Substitutions in a minibinder directed at an HK97 gp10 family phage protein

The target was a phage protein of the HK97 gp10 family from Desulfovibrionaceae.

Target sequence: MTMLQETDAYLRYEKSLLKKYPQAKRDIKRAKKKILRRPSRGVVYRGLNKIALRKIRVSIRILRISPRKGLRLFYLYSEKKNKAVPIFIFKKGRPQTEGQVMKLFSRAVTEVVAELKNRH

Starting binder sequence: NSAEELERALDRAEAAGASPEEIRLLRALAAAQESGQINEDDDDAEPTPEGQEVITRASQIIMELADQN

This is the structural model for those sequences.
Amino acid sequence: MTMLQETDAYLRYEKSLLKKYPQAKRDIKRAKKKILRRPSRGVVYRGLNKIALRKIRVSIRILRISPRKGLRLFYLYSEKKNKAVPIFIFKKGRPQTEGQVMKLFSRAVTEVVAELKNRH
Amino acid sequence: NSAEELERALDRAEAAGASPEEIRLLRALAAAQESGQINEDDDDAEPTPEGQEVITRASQIIMELADQN
Repeated sequence: MTMLQETDAYLRYEKSLLKKYPQAKRDIKRAKKKILRRPSRGVVYRGLNKIALRKIRVSIRILRISPRKGLRLFYLYSEKKNKAVPIFIFKKGRPQTEGQVMKLFSRAVTEVVAELKNRH
Repeated sequence: NSAEELERALDRAEAAGASPEEIRLLRALAAAQESGQINEDDDDAEPTPEGQEVITRASQIIMELADQN
């Protein structure tokens, strides 16, 4: 059974998103459930292929926003440990370059490391 | 600005006990992303070997730490 380990660093991104899109609450919960059931189903991020970095596209059903235009939840997955660690989540809507998205990823990874090292 | 936010996150990681090597790795991760070594689309080409190695090592750090917590 896959473990989903949520850090406070990740949850801050989710909380910020839910302030703007409260309607996405159930969709995010469903997305996490999909990760728990089939963590390898997340699309391997091709610029980062061959590691456990994955992405899942999330609709916002109440707003009739398709997965293509909705949210992106990025998570790390270890098959050996059978553990998924969400890193960050954002709403696709304004043009974002791949570099801007991956800059957010680098910061989010660093925040997760800091939290896990700190044990608070 | 995003550069300042990253430096504050690195400061927090160092204060929390991240080793100099781990800090260097996290900086390398950020630098690889800024140089545009990763292409723009979800279906883009393979990453450079350097970018791939940095992501792999960062993932291992997080997974090992997650097992301790």

All structures and binding outcomes described here were computational predictions, and none was measured experimentally.

Step 1 changed the binder's I to V at position 61 and L to I at position 65. By the model's reckoning, the variant bound about as well as the start, which remained the working design. In helix 3, residue 61 had only grazed target V113. I65 lost that neighbour too but kept target L116 and K117, suggesting some tolerance for side-chain shape.

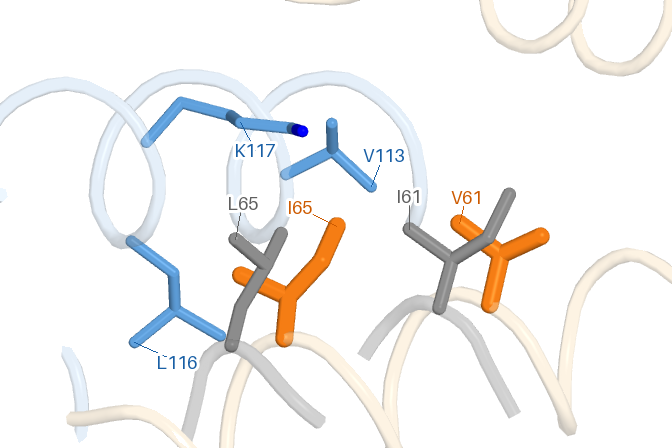
I to V at position 61 and L to I at position 65, with old side chains gray, new ones orange, and target V113, L116 and K117 blue. In every panel, a dashed line is a polar contact in that particular model; the text goes by what most predictions agree on, which may be fewer bonds.

Step 2 introduced L to E at position 29 and D to G at position 42. Predicted binding was lower, and the pair was dropped. L29 in helix 2 had rested against target F105, S106 and V109, whereas loop residue D42 had no stable partner. The variant could not be placed reliably, plausibly because a carboxylate suited that largely nonpolar patch poorly, although glycine may also have loosened the loop.

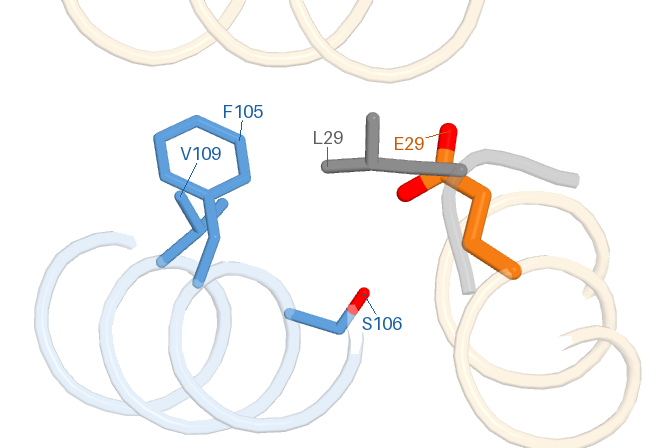
L to E at position 29, with target F105, S106 and V109.

Step 3 combined A to H at position 30 with D to Y at position 42. The computed verdict was detrimental, and neither was kept. A30 in helix 2 had lain just within reach of target S106. Either ring might have caused crowding, but the binding geometry was uncertain and the sparse earlier contacts did not explain the loss.

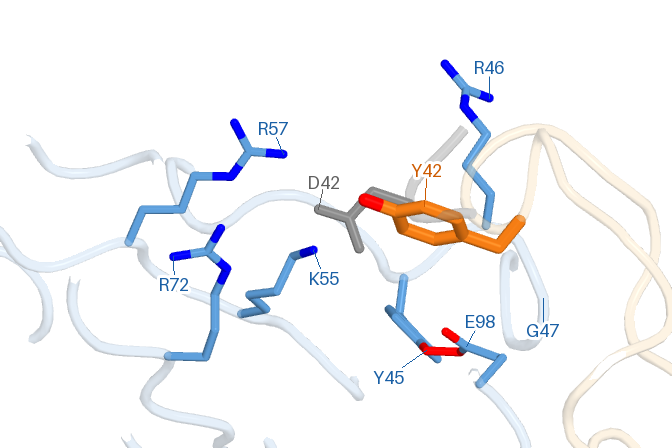
D to Y at position 42, overlaid on the earlier design's pose, with target Y45, K55, R57 and R72.

Step 4 made N to K at position 39 and T to L at position 56. This form was predicted to grip the target about as tightly and was not adopted. Loop residue 39 lost a marginal contact with target E98. In helix 3, L56 reached target L48, where threonine had made no lasting contact, and binder I55 met target L53, without net benefit.

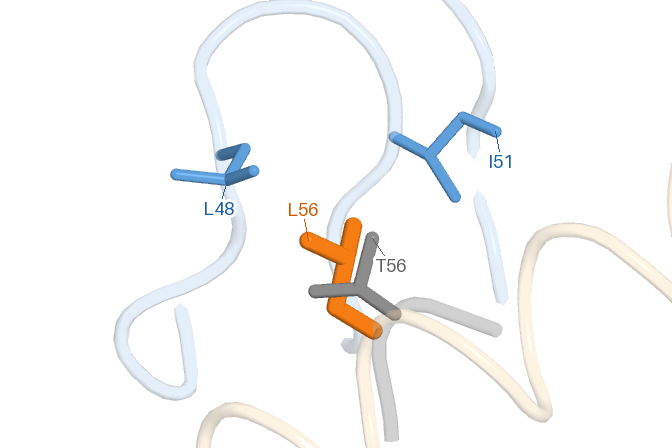
T to L at position 56, with target L48 and I51.

Step 5 changed L to A at position 26 and M to I at position 63. The model rated this a weaker binder, and it was set aside. L26 in helix 2 had covered target T110 and V113, while M63 in helix 3 lay against target L76, Y77, S78, K81 and V85. No dependable arrangement emerged; shortening one side chain and branching the other may have disrupted hydrophobic packing.

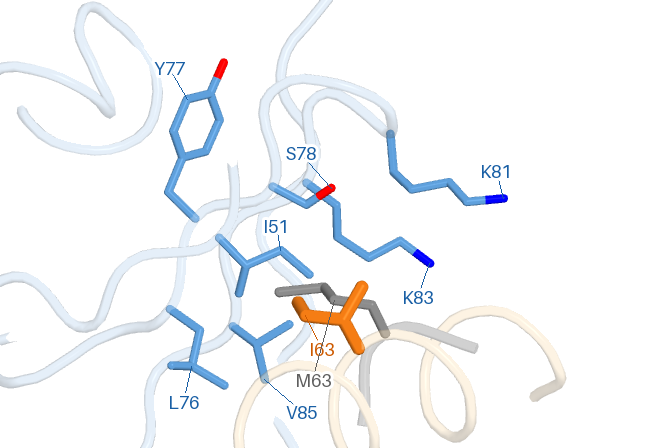
M to I at position 63, with target L76, Y77, S78, K81 and V85.

Step 6 paired A to Q at position 13 with D to N at position 42. Modelled binding fell, and both were discarded. A13 in helix 1 had sat against target A114, perhaps leaving little room for glutamine. The variant's placement was unresolved, however, and loss of the loop's negative charge could have contributed here, as in steps 2 and 3.

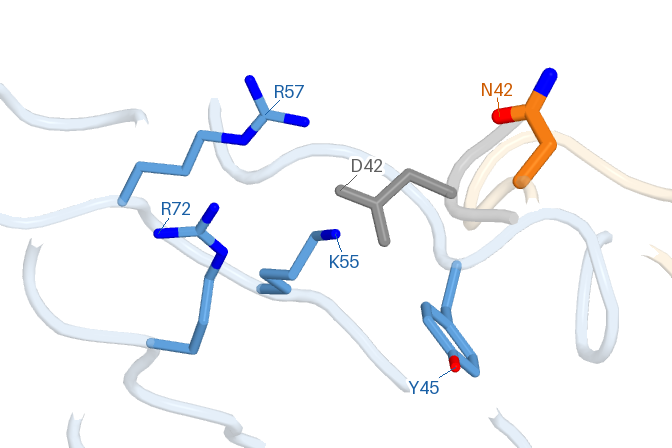
D to N at position 42, overlaid on the earlier design's pose, with target Y45, K55, R57 and R72.

Step 7 introduced R to V at position 12 and A to I at position 13. The pair was computed to be harmful and was rejected. The model found no convincing complex. Valine could not reproduce the salt bridge from R12 in helix 1 to target E111, and isoleucine may have been too bulky opposite target A114.

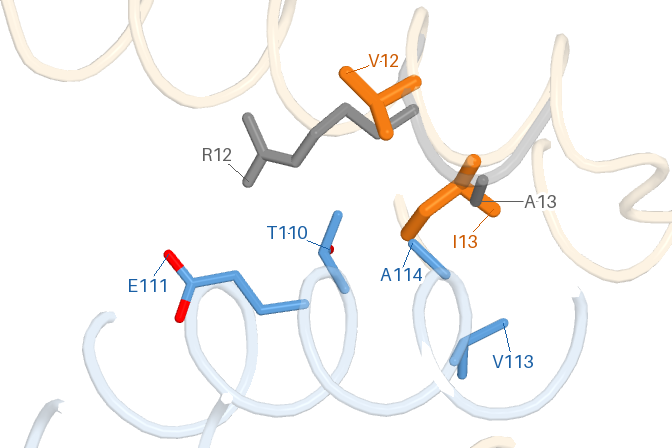
R to V at position 12 and A to I at position 13, with target E111 and A114.

Step 8 made L to F at position 6 and T to D at position 56. This form was predicted to grip far more tightly and became the working design. F6 in helix 1 settled against target S106 and R107, which leucine had only brushed. Unlike the unengaged threonine, D56 formed a salt bridge with target R46, hydrogen-bonded to the backbone of target G47 and touched target L48. Binder Q33 also gained hydrogen bonds to target S106, and binder E40 met target F74. Aspartate appeared to complement this target loop better than leucine had in step 4, but its share could not be separated from that of F6.

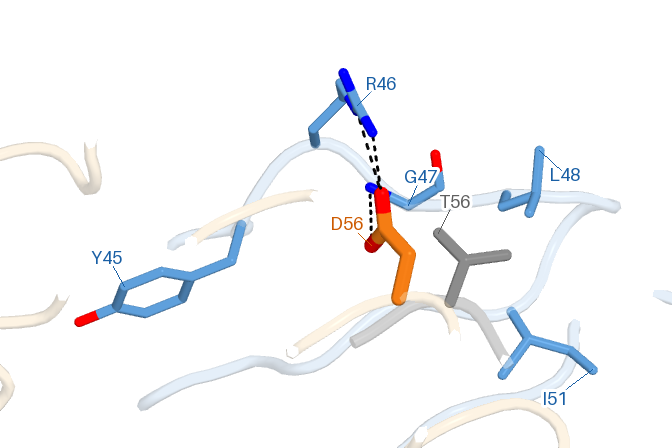
T to D at position 56, with target R46, G47 and L48.

Step 9 changed Q to M at position 33 and E to I at position 40. The model judged the variant a stronger binder than the working design, and both mutations were carried forward. In helix 2, M33 gave up the hydrogen bonds to target S106 and lay against target M102 and F105. Loop residue E40 had contacted target F74 and F105; I40 kept these and added target F88, V101 and M102. A hydrocarbon side chain probably suited this aromatic and aliphatic cluster better than a charge. Nearby, binder N39 hydrogen-bonded to target E98, and binder D41 formed a salt bridge with target K92.

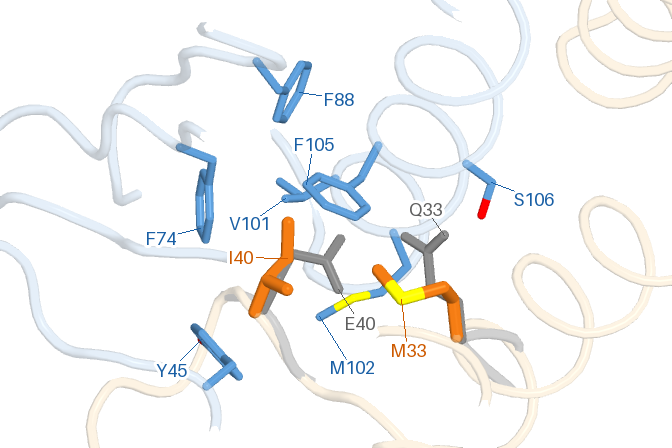
Q to M at position 33 and E to I at position 40, with target F74, F88, V101, M102 and F105.

Step 10 combined I to L at position 40 with Q to E at position 52. Predicted binding declined, so the working design stood. L40 exchanged target F88 and V101 for Y45 and L53. In helix 3, E52 gained a salt bridge to target R46 but lost glutamine's packing and backbone hydrogen bond with target Y45. The new charge pair apparently did not offset the other changes.

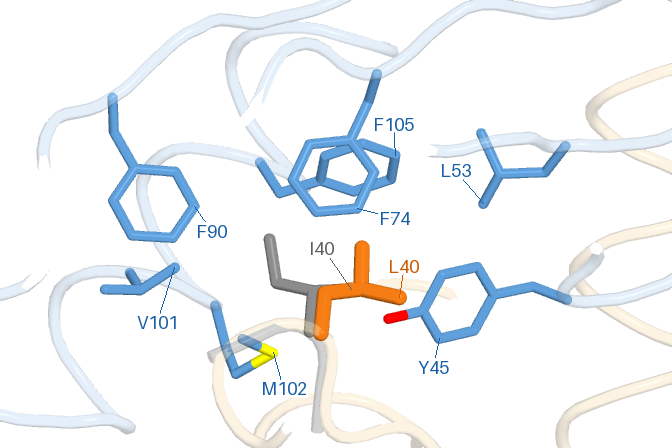
I to L at position 40, with target Y45, L53, F74, M102 and F105.

Step 11 introduced I to Q at position 38 and D to E at position 56. The computed effect was unfavorable, and neither was retained. Loop residue 38 shifted from the edge of target M102 to target Y45. E56 hydrogen-bonded to target N49 but lost the links to target R46 and G47. Because its charge was conserved, side-chain length may have mattered, though Q38 could also have been responsible.

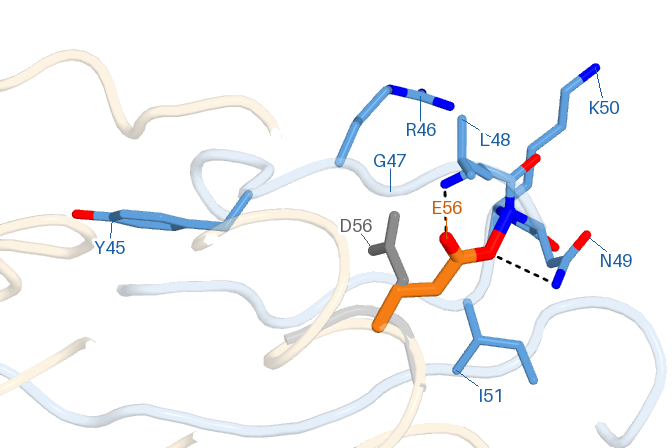
D to E at position 56, with target R46, G47, L48 and N49.

Step 12 made E to Q at position 5 and Q to H at position 68. The modelled grip was about equally tight, and the working design was kept. In helix 1, a hydrogen bond replaced the salt bridge to target R107. At the end of helix 3, H68 stayed against target H120 without glutamine's hydrogen bond. Neither original interaction appeared essential.

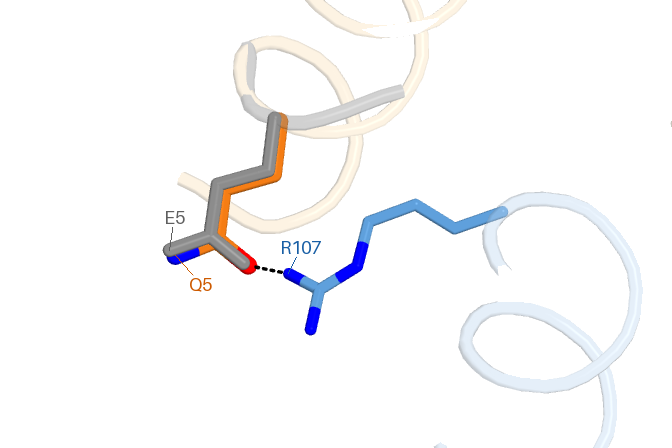
E to Q at position 5, with target R107.

Step 13 changed E to Y at position 5 and N to R at position 69. In the model, the variant roughly equalled the working design and did not replace it. Y5 still leaned on target R107, without a salt bridge. The terminal R69 lost the hydrogen bond to the backbone of target L116 and only skimmed target R119 and H120, suggesting that both ends of the binder were permissive.

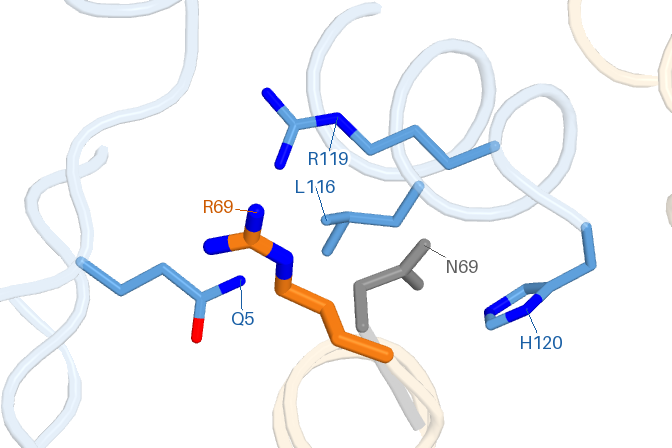
N to R at position 69, with target L116, R119 and H120.

Step 14 paired L to I at position 10 with M to V at position 33. Predicted binding held steady, and the pair was not taken up. I10 in helix 1 preserved the contact with target T110, while V33 kept target M102 but no longer reached F105. A shorter hydrophobic residue thus seemed adequate at position 33.

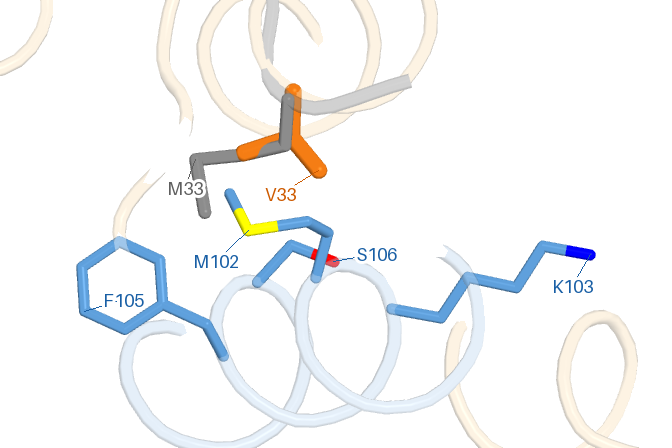
M to V at position 33, with target M102 and F105.

Step 15 introduced R to F at position 12 and E to A at position 22. The computed effect was negligible, leaving the working design unchanged. Salt bridges from helix 1 to target E111 and from helix 2 to target K117 disappeared. Either they contributed little, or new contacts, including a bridge from binder E53 to target R46, compensated. This tolerance hinted that position 13 lay behind the loss in step 7.

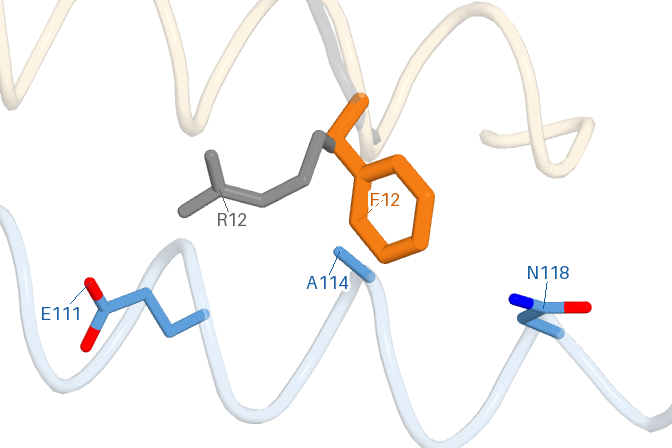
R to F at position 12, with target E111, A114 and N118.

Step 16 made I to M at position 40 and D to W at position 67. This form was expected to hold the target about as firmly and was not adopted. W67 in helix 3 stayed against target K81 but lost the salt bridge to target K83. M40 traded target F88 and V101 for Y45 and L53, just as leucine had, so that exchange alone was unlikely to explain step 10.

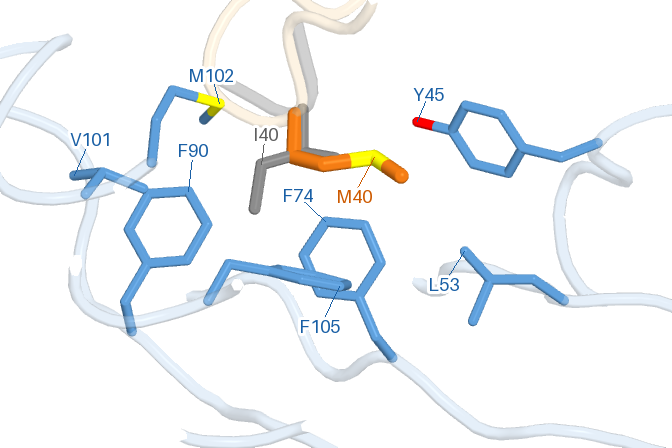
I to M at position 40, with target Y45, L53, F74, M102 and F105.

Step 17 changed A to G at position 30 and M to V at position 33. The model placed the variant level with the working design, which was retained. G30, like alanine, only grazed target S106. V33 again kept target M102 and lost F105, while binder L29 and I38 gained possibly compensating contacts with target S106 and M102, respectively.

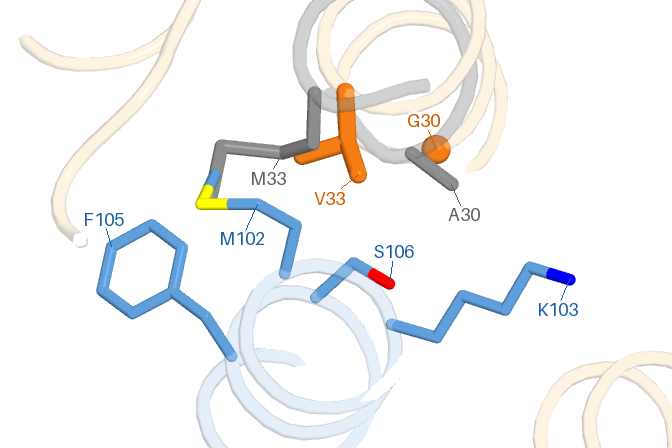
A to G at position 30 and M to V at position 33, with target M102, F105 and S106.

The best design overall was that of step 9, carrying F6, M33, I40 and D56. It had a confidently modelled interface and was predicted to bind far better than the start.

Final binder sequence: NSAEEFERALDRAEAAGASPEEIRLLRALAAAMESGQINIDDDDAEPTPEGQEVIDRASQIIMELADQN

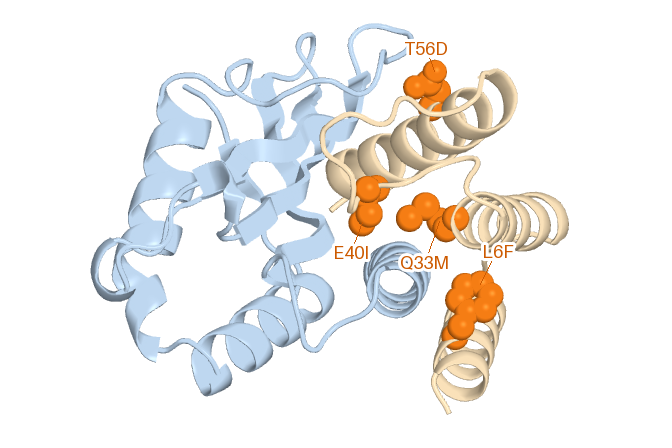
The final complex, with the target pale blue, the binder pale orange and side chains differing from the start as orange spheres.

Taken together, the predictions favored a short acidic residue at binder position 56, facing target R46 and G47, along with phenylalanine at position 6. They also favored isoleucine or methionine at position 40, against target F74, M102 and F105, with methionine or valine at position 33. The binder's hydrophobic L26, L29 and M63, small A13 and A30, hydrogen-bonding Q52 and acidic D42 appeared worth preserving, although all were tested only in paired mutations. Binder positions 5, 12, 22 and 67 to 69 tolerated the loss of polar contacts. The predictions argued against bulk at positions 13 and 30, negative charge at 29, 40 and 52, and a longer acid at 56.